The surface we are looking at is mostly helical, with a short stretch of loop, and it mixes charged side chains with small nonpolar patches. It belongs to our target, an HPt domain-containing protein from Saccharospirillum, and the binder covering it is a nanobody.

Here is the target: MTADQPDQHLDDAALTDLRDLLEDDFSDLIETFLGDARERYTELVALNQHPEPDAQTVRGTAHSFKGSCLNVGVTRLAQLCRRLEEMANADQLDSVDSLLADIGTELTEVERLLRSQYL

And here is the starting nanobody: QVQLVESGGGLVQAGGSLRLSCAASGSTISKLPMGWYRQAPGKQRELVAVILSSGRTLYADSVEGRSTISSDNAKNTVYLQLSSLKPEDTAVYYCNALKYDPDAPPGVVDYWGQGTQVTVSS

Computed backbone of the complex, before any changes:
């Protein structure tokens, strides 16, 4: 299995393993992940509305969002968050509009898939 | 959907203080980035302060050290405490909230209050 497949939304093996491990707690984990993801995305949009976005805060939010995605096997969204974290580290936040749009689109698809396949 | 109502503005002497309040309904503010903006006559609306859903706060340079944004989740209310007020702080102050909405491009919707006037006399 390749370690990085950006076209795959979810790591189904990882999610199945988590569901088997957590049993009754699995749905609460996924709902918590989705709620936190919506908050982090909205925070990124708020930061990007600043004429000079605070790179340290963007980096921290993108890093945390990436970590949460990896923990549950949400792999394409994690890669998009990693890209945003890298841009923040390089202080290249002048044109992140398309990346934020991609993150938002991917979050919407992830929520749909998680609800239909695991919730 | 989300309604924001500002209060606490008024006329104040230079050097004075005010606390602005923004009461929210239609959503829980602890889950939304909330902010205060202001617009002076003939100028563009500018950021004053933001409190993120994480609790982190950000301030415009012009008010740093003289302002505090905070929230009371039990009252669903965000505050802006302004101190050491100057005549250049005279403006209409607006409350803002951002809410995730996957059906609204770009996936987030801004909500604005009607504003509250702050006038600082010299």
């Amino acid at each position: 299995m390749t370690a990085d497949q950006p076209d795959q939304h979810l790591d189904d093996a990882a999610l199945t393993d988590l569901r088997d491990l957590l049993e009754d707690d699995f749905s609460d984990l996924i709902e918590t992940f989705l709620g936190d993801a919506r908050e982090r995305y909205t925070e990124l949009v708020a930061l990007n509305q600043h004429p000079e976005p605070d790179a340290q805060t963007v980096r921290g939010t993108a890093h945390s969002f990436k970590g949460s995605c990896l923990n549950v096997g949400v792999t394409r969204l994690a890669q998009l968050c990693r890209r945003l974290e890298e841009m923040a580290n390089a202080d290249q936040l002048d044109s992140v509009d398309s990346l934020l749009a991609d993150i938002g689109t991917e979050l919407t698809e992830v929520e749909r898939l998680l609800r239909s396949q695991y919730l | 959907q989300v309604q924001l109502v500002e209060s606490g503005g008024g006329l104040v002497q230079a050097g004075g203080s005010l606390r602005l309040s923004c009461a929210a309904s239609g959503s829980t503010i602890s889950k939304l980035p909330m902010g205060w903006y202001r617009q002076a006559p003939g100028k563009q609306r500018e950021l004053v302060a933001v409190i993120l859903s994480s609790g982190r706060t950000l301030y415009a340079d012009s008010v740093e050290g003289r302002s505090t944004i905070s929230s009371d989740n039990a009252k669903n209310t965000v505050y802006l405490q302004l101190s050491s007020l100057k005549p250049e702080d005279t403006a209409v102050y607006y409350c803002n909230a951002l809410k995730y909405d996957p059906d609204a491009p770009p996936g987030v919707v801004d909500y604005w209050g009607q504003g509250t006037q702050v006038t600082v006399s010299s």

Everything we say about structures and binding comes from computation, not measurement. Residues are numbered sequentially along each chain, without an antibody numbering scheme. Each step changes the template, meaning the best design so far. Changed residues are always the binder's, and I flag the target's as we go.

## Step 1: Ser53Ile

We begin in CDR2 with Ser53Ile. The serine only grazes target Glu39 and Glu43.

The complex with the binder bearing Ser53Ile is predicted to be tighter than with the starting design, so this becomes our template. Isoleucine rests against both glutamates, and its backbone hydrogen-bonds to target Glu43. Nearby, binder Ser54 gains a backbone hydrogen bond to that glutamate, and binder Arg56 a salt bridge to target Asp54. Glutamate has a nonpolar stem beneath its charged tip, which probably suits the larger, greasier side chain.

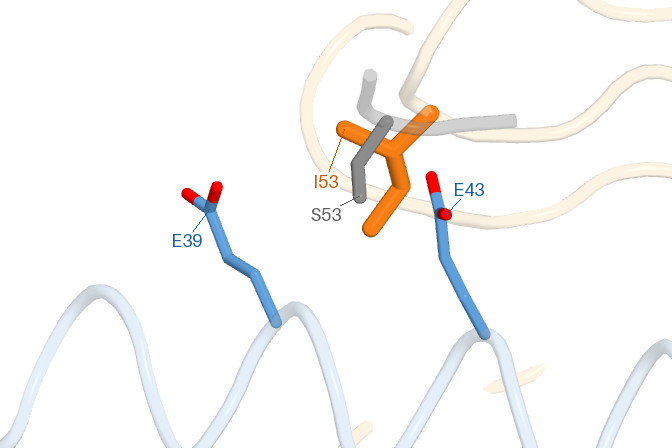
Ser53Ile beside target Glu39 and Glu43, with the old side chain gray, the new one orange and the target's residues blue. These views use one predicted model apiece and draw its polar contacts as dashes; only those that persist from model to model count as bonds in the text.

## Step 2: Leu58Asp, Leu98Arg, Tyr100Glu, Val108Leu

In CDR2, Leu58 touches target Asp54. In CDR3, Leu98 covers target Val45, Ala46 and Gln49, Tyr100 lies against target Arg38, Tyr41 and Leu107, and Val108 meets target Tyr41 and Val45.

These changes render the binder much less sticky in the prediction, and no reliable arrangement of the complex emerges. Putting charges where side chains were packing is plausibly costly, though we cannot single out one change.

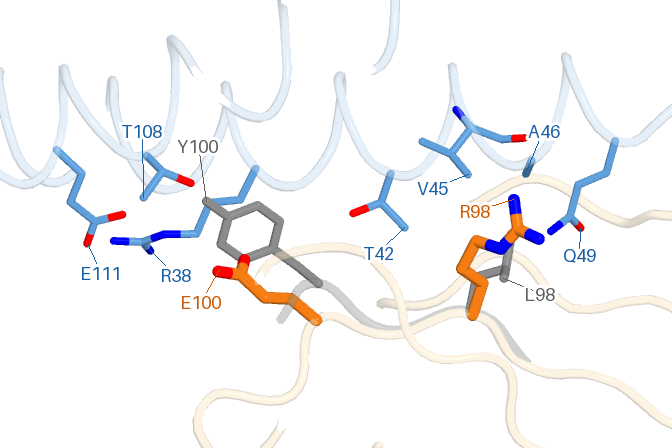
Tyr100Glu and Leu98Arg, overlaid on the template's pose, near target Arg38, Val45, Ala46 and Gln49.

## Step 3: Ser54Thr

Next, Ser54Thr adds a methyl group in CDR2, where the serine's backbone hydrogen-bonds to target Glu43.

The thing to know about Ser54Thr is that it weakens the computed interaction, so we keep serine. The backbone bond survives, and binder Pro33 even picks up contact with target Glu43. The contacts don't explain this loss.

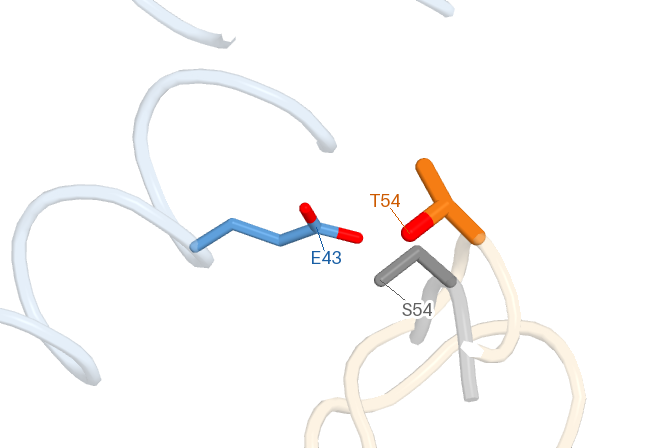
Ser54Thr beside target Glu43.

## Step 4: Leu52Asn, Arg56Lys, Asn96Val, Tyr100Trp

Leu52 rests on target Leu47, while Arg56 pairs with target Asp54 and hydrogen-bonds to target Thr57. Asn96 brushes target Gln49, and Tyr100 sits against target Arg38, Tyr41 and Leu107.

The modelled complex is far looser than the template's, and its geometry is uncertain. Asparagine may be a poor partner for the target's leucine, or tryptophan may be too large for its site. The template stands.

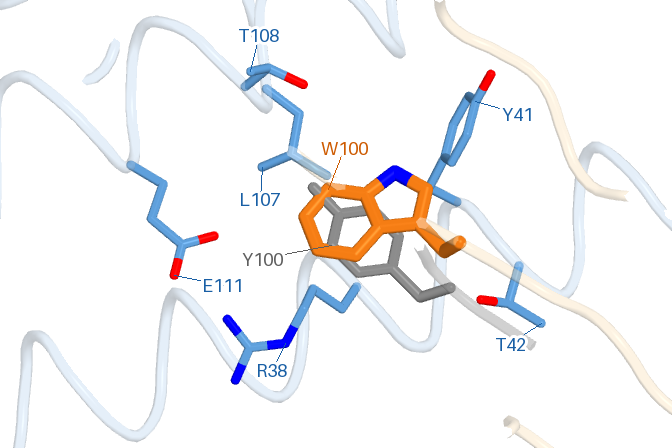
Tyr100Trp among target Arg38, Tyr41, Thr42 and Leu107.

## Step 5: Ser54Tyr, Leu98Asp, Pro102Ser, Pro106Ser

Ser54 and Pro106 make backbone hydrogen bonds to target Glu43 and Tyr41, respectively. Leu98 covers target Val45, Ala46 and Gln49, and Pro102 hardly reaches target Thr108.

This set is expected to make the binder far less sticky, and we leave it behind. With no trustworthy structure to inspect, I can only suggest a cause: aspartate would have to shed water against a largely nonpolar patch.

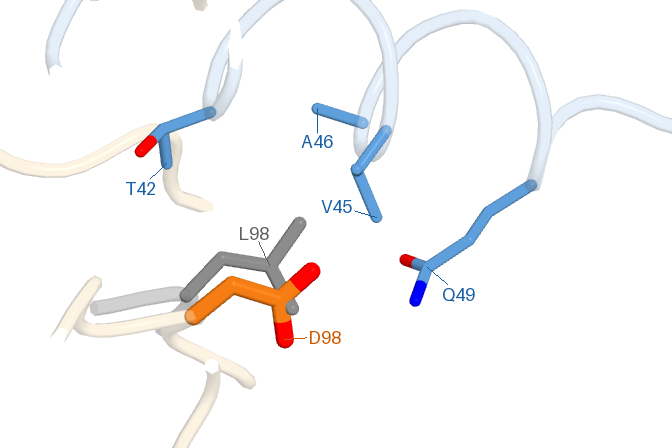
Leu98Asp, overlaid on the template's pose, near target Thr42, Val45, Ala46 and Gln49.

## Step 6: Leu52Phe, Pro106Gly

Leu52, in CDR2, touches target Leu47. Pro106, in CDR3, hydrogen-bonds through its backbone to target Tyr41.

What matters about this pair is that it greatly strengthens the predicted interaction, and both changes enter the template. Phenylalanine spans target Glu43, Ala46 and Leu47, while glycine keeps the backbone bond. Contacts shift elsewhere, too: binder Leu98 trades target Gln49 for Thr42. The ring may cover the helix more fully, and glycine may let the loop settle, but we cannot divide the credit.

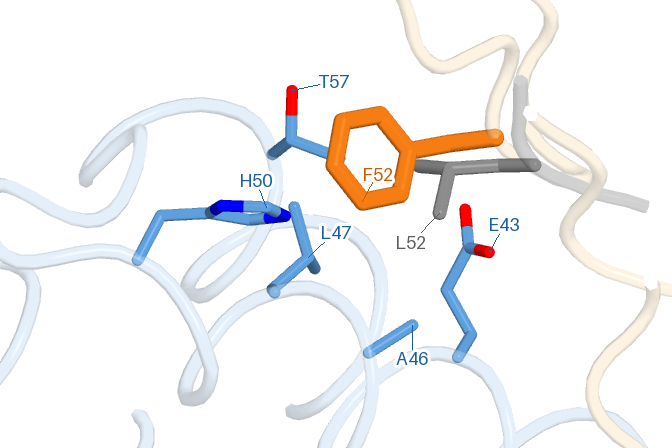
Leu52Phe with target Glu43, Ala46, Leu47, His50 and Thr57.

## Step 7: Pro33Arg, Phe52Leu, Leu98Phe, Tyr100Phe

Pro33, in CDR1, and Leu98 both lie on target Thr42 and Ala46. Phe52 spans target Glu43, Ala46 and Leu47. Tyr100 keeps its packing partners and now has a backbone hydrogen bond to target Thr42.

The complex is predicted to be much looser, with no dependable pose, so the template holds. Arginine and phenylalanine may together crowd the space over target Ala46.

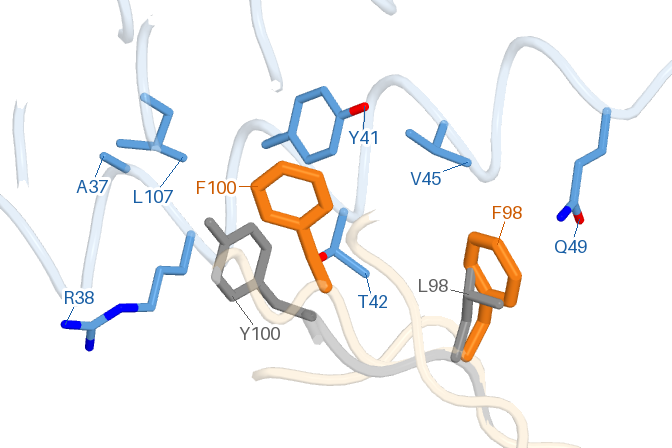
Tyr100Phe and Leu98Phe, overlaid on the template's pose, near target Arg38, Tyr41, Thr42, Val45 and Leu107.

## Step 8: Val108Phe

Here we have Val108Phe alone. The valine nestles against target Thr42 and Val45.

It renders the modelled binder far less sticky, and the binder can no longer be placed with confidence. Both side chains are hydrophobic, so shape is the likely issue: the ring may not fit where the compact valine does. Valine stays.

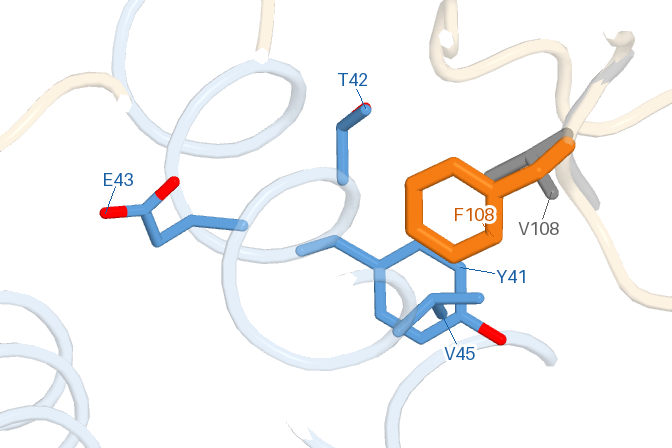
Val108Phe, overlaid on the template's pose, near target Tyr41, Thr42, Glu43 and Val45.

## Step 9: Phe52Leu, Asp110Ser

Phe52 covers target Glu43, Ala46 and Leu47. Asp110, in CDR3, has no consistent partner on the target.

The point to take is that this pair sharply weakens the computed interaction, and the template is unchanged. Leucine reaches target Glu43 and Leu47 but misses Ala46, and the serine finds no steady contact. Binder Tyr100 loses its backbone bond to target Thr42, and binder Asp61 comes near the like-charged target Glu52. Lost coverage and repulsion may both contribute.

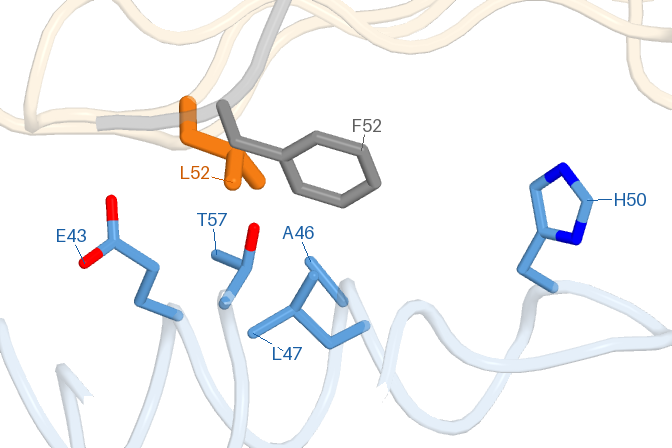
Phe52Leu with target Glu43, Ala46, Leu47, His50 and Thr57.

## Step 10: Leu58Gly, Tyr100Pro

Leu58 now leans on target His50. Tyr100 lies against target Arg38, Tyr41 and Leu107, with its backbone bonded to target Thr42.

The predicted complex is far looser and has no well-defined arrangement, so we keep the template. Both changes remove packing surface, and proline also constrains the backbone and lacks an amide hydrogen. Any of these could matter.

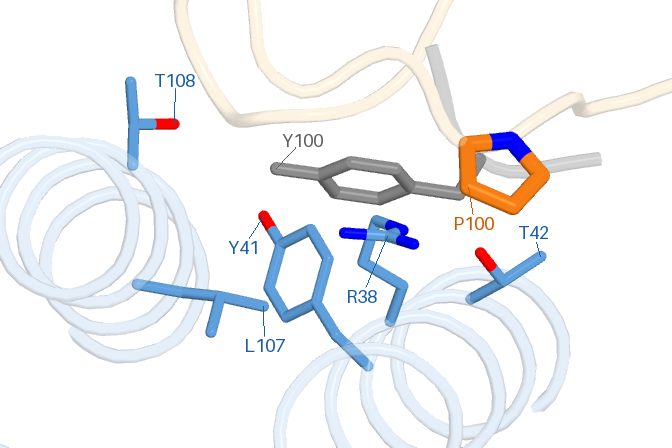
Tyr100Pro near target Arg38, Tyr41, Thr42 and Leu107.

## Step 11: Phe52Pro, Arg56Gly, Tyr100Gln, Gly107Lys

Phe52 and Tyr100 lay their rings on the target's helical face, as before. Arg56 bonds to target Asp54 and Thr57, and Gly107 just skims target Tyr41.

These changes are expected to leave the binder much less sticky, and none is kept. No credible pose results, perhaps because CDR2 and CDR3 give up their packing rings at the same time.

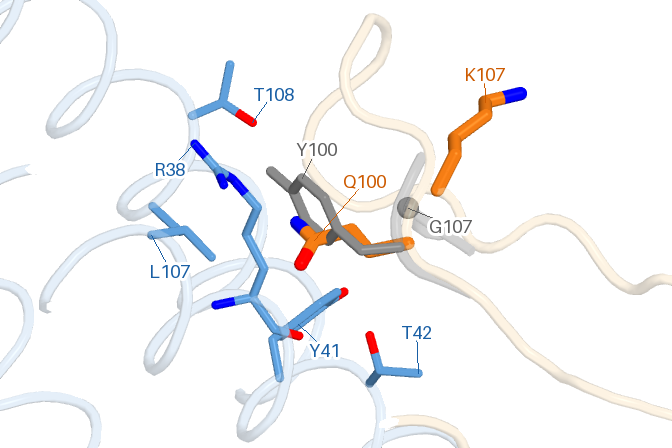
Tyr100Gln and Gly107Lys, overlaid on the template's pose, near target Arg38, Tyr41, Thr42 and Leu107.

## Step 12: Ser54Pro, Arg56Lys, Leu58Asp, Tyr100Arg

Ser54 hydrogen-bonds to target Glu43, Arg56 engages target Asp54 and Thr57, and Leu58 touches target His50. Tyr100 has target Arg38 among its neighbors.

What to know here is that the modelled interaction is much weaker, with the binder's position unresolved. Proline could disrupt the bonding to the glutamate, and the new arginine could repel the target's own. The template stays.

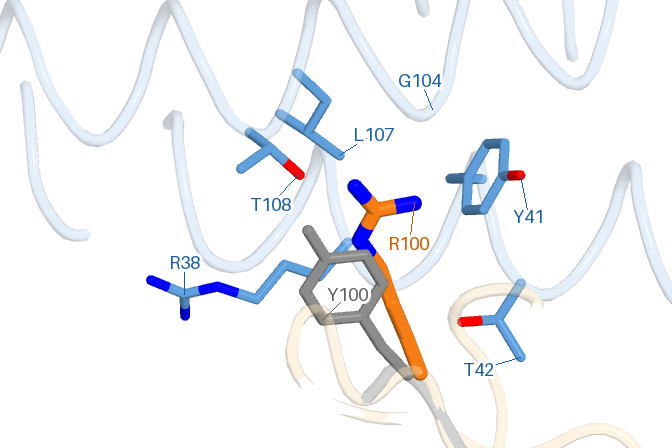
Tyr100Arg, overlaid on the template's pose, near target Arg38, Tyr41, Thr42 and Leu107.

## Step 13: Phe52Leu, Arg56Glu, Leu58Val, Asp110Ser

Phe52 covers target Glu43, Ala46 and Leu47, and Arg56 makes its salt bridge to target Asp54 and hydrogen bond to Thr57. Leu58 rests on target His50, while Asp110 has no regular partner.

The complex is predicted to be tighter than the template's, and all four changes carry forward. Leucine touches target Glu43 and Leu47. Glutamate packs against and hydrogen-bonds to target Thr57, valine meets target Asp54 and Thr57, and serine grazes target Gln49. Binder Tyr37 and Asn96 gain hydrogen bonds to that glutamine.

Notice that Phe52Leu and Asp110Ser fare badly by themselves in step 9. The difference is Arg56Glu and Leu58Val together, which may reseat CDR2 well enough to do without the salt bridge.

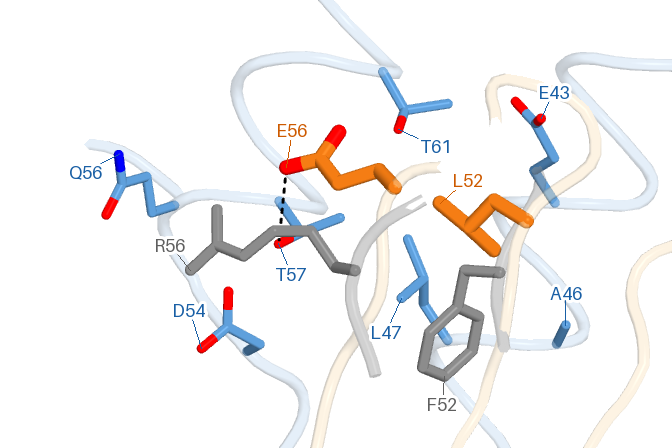
Phe52Leu and Arg56Glu with target Glu43, Ala46, Leu47, Asp54 and Thr57.

## Step 14: Pro33Arg, Ser54Arg, Val58Ile, Val108Asp

Pro33 sits on target Thr42, Glu43 and Ala46, and Ser54's backbone bonds to target Glu43. Val58 touches target Asp54 and Thr57, and Val108 fits against target Tyr41, Thr42 and Val45.

This combination renders the binder far less sticky by prediction, with no convincing pose, and we set it aside. Charges at closely packed positions 33 and 108 are plausible causes.

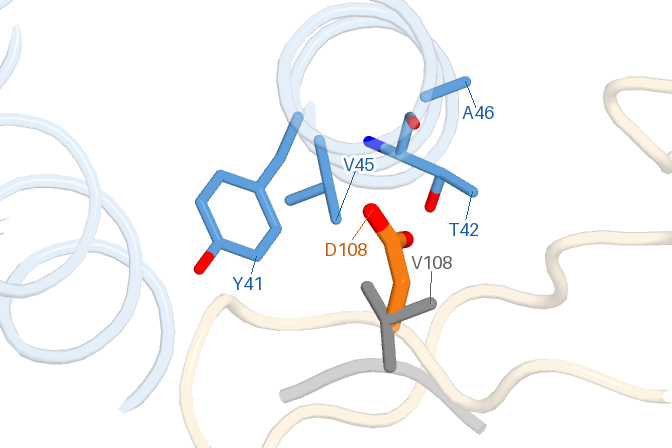
Val108Asp, overlaid on the template's pose, near target Tyr41, Thr42, Val45 and Ala46.

## Step 15: Ile53Ser

Ile53Ser restores the original residue. The isoleucine lies along target Glu39 and Glu43, with a backbone bond to the latter.

The thing to know is that this weakens the predicted interaction, so isoleucine remains. Serine hydrogen-bonds to target Arg40 and Glu43, but the packing goes, as does binder Asn96's bond to target Gln49. As in step 1, nonpolar coverage seems worth more here than a hydroxyl, whose partners can bond to water anyway.

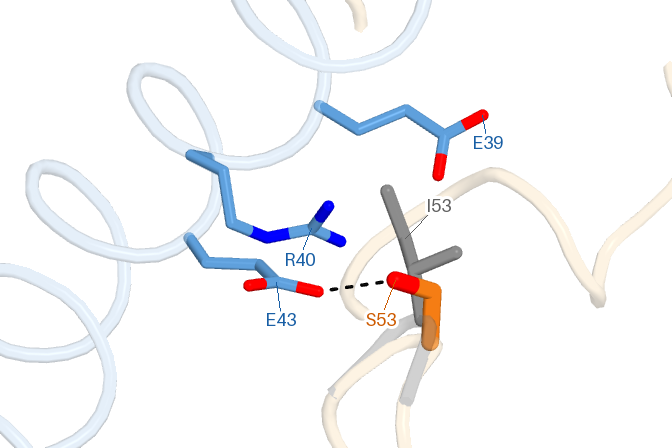
Ile53Ser with target Glu39, Arg40 and Glu43.

## Step 16: Leu52Gly

Leu52Gly removes the side chain lying on target Glu43 and Leu47.

The computed complex is far looser, and we keep leucine. Glycine scarcely reaches target Glu43, and binder Pro33, Ile53 and Ser54 each lose a contact with that glutamate. A new hydrogen bond from binder Tyr100 to target Thr108 doesn't compensate. Bulk at position 52 probably helps seat its neighbors.

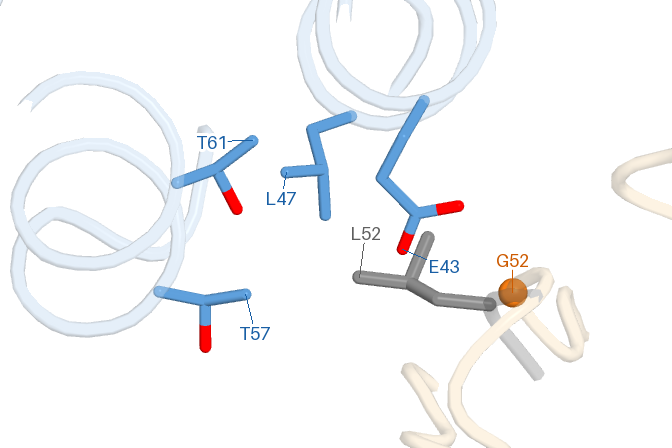
Leu52Gly near target Glu43, Leu47, Thr57 and Thr61.

## Step 17: Val108Phe

We meet Val108Phe on the current template, where valine touches target Tyr41, Thr42 and Val45.

The change makes the modelled binder much less sticky, and valine is retained. Of those partners, phenylalanine keeps only target Val45, and binder Asn96 loses its bond to target Gln49. The larger side chain covers less, again suggesting a poor fit.

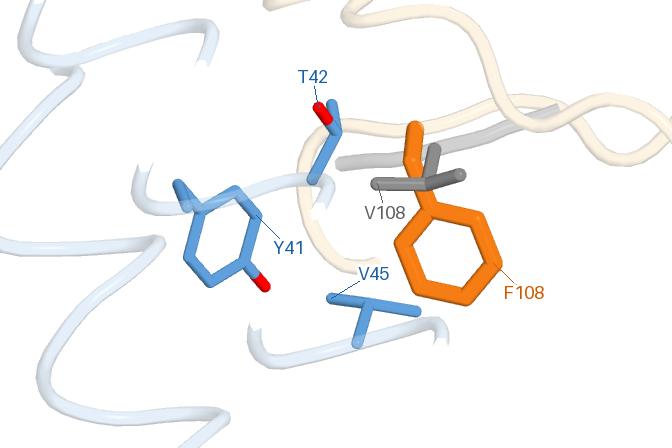
Val108Phe with target Tyr41, Thr42 and Val45.

## What this target wants

The best design overall comes from step 13 and carries Ser53Ile, Arg56Glu, Leu58Val, Pro106Gly and Asp110Ser. It is predicted to bind far better than the starting nanobody, with a confidently modelled interface.

Its sequence is: QVQLVESGGGLVQAGGSLRLSCAASGSTISKLPMGWYRQAPGKQRELVAVILISGETVYADSVEGRSTISSDNAKNTVYLQLSSLKPEDTAVYYCNALKYDPDAPGGVVSYWGQGTQVTVSS

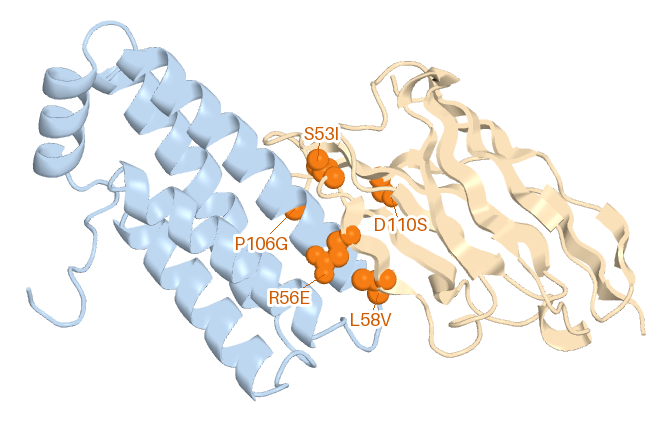
The whole final complex, with the target pale blue, the binder pale orange and the side chains that differ from the start as orange spheres.

The predictions favor well-fitted nonpolar side chains along the target's helical face. The clearest cases are isoleucine at binder position 53 over target Glu39 and Glu43, and compact valine at 108 against target Tyr41, Thr42 and Val45. Position 52 appears to need hydrophobic bulk over target Leu47, with leucine or phenylalanine depending on its neighbors.

Binder Pro33, Leu98 and Tyr100 extend that packing, though none is changed alone, so their individual importance is uncertain. Around them, the favored design makes backbone hydrogen bonds from Ser54 and Gly106, bonds to target Gln49 from Tyr37 and Asn96, and contacts to target Thr57 from Glu56 and Val58.

The predictions argue against phenylalanine at 108, glycine at 52, serine at 53 and threonine at 54. More tentatively, they argue against charged side chains at 33, 98, 100 and 108, where this target seems to want close, uncharged packing.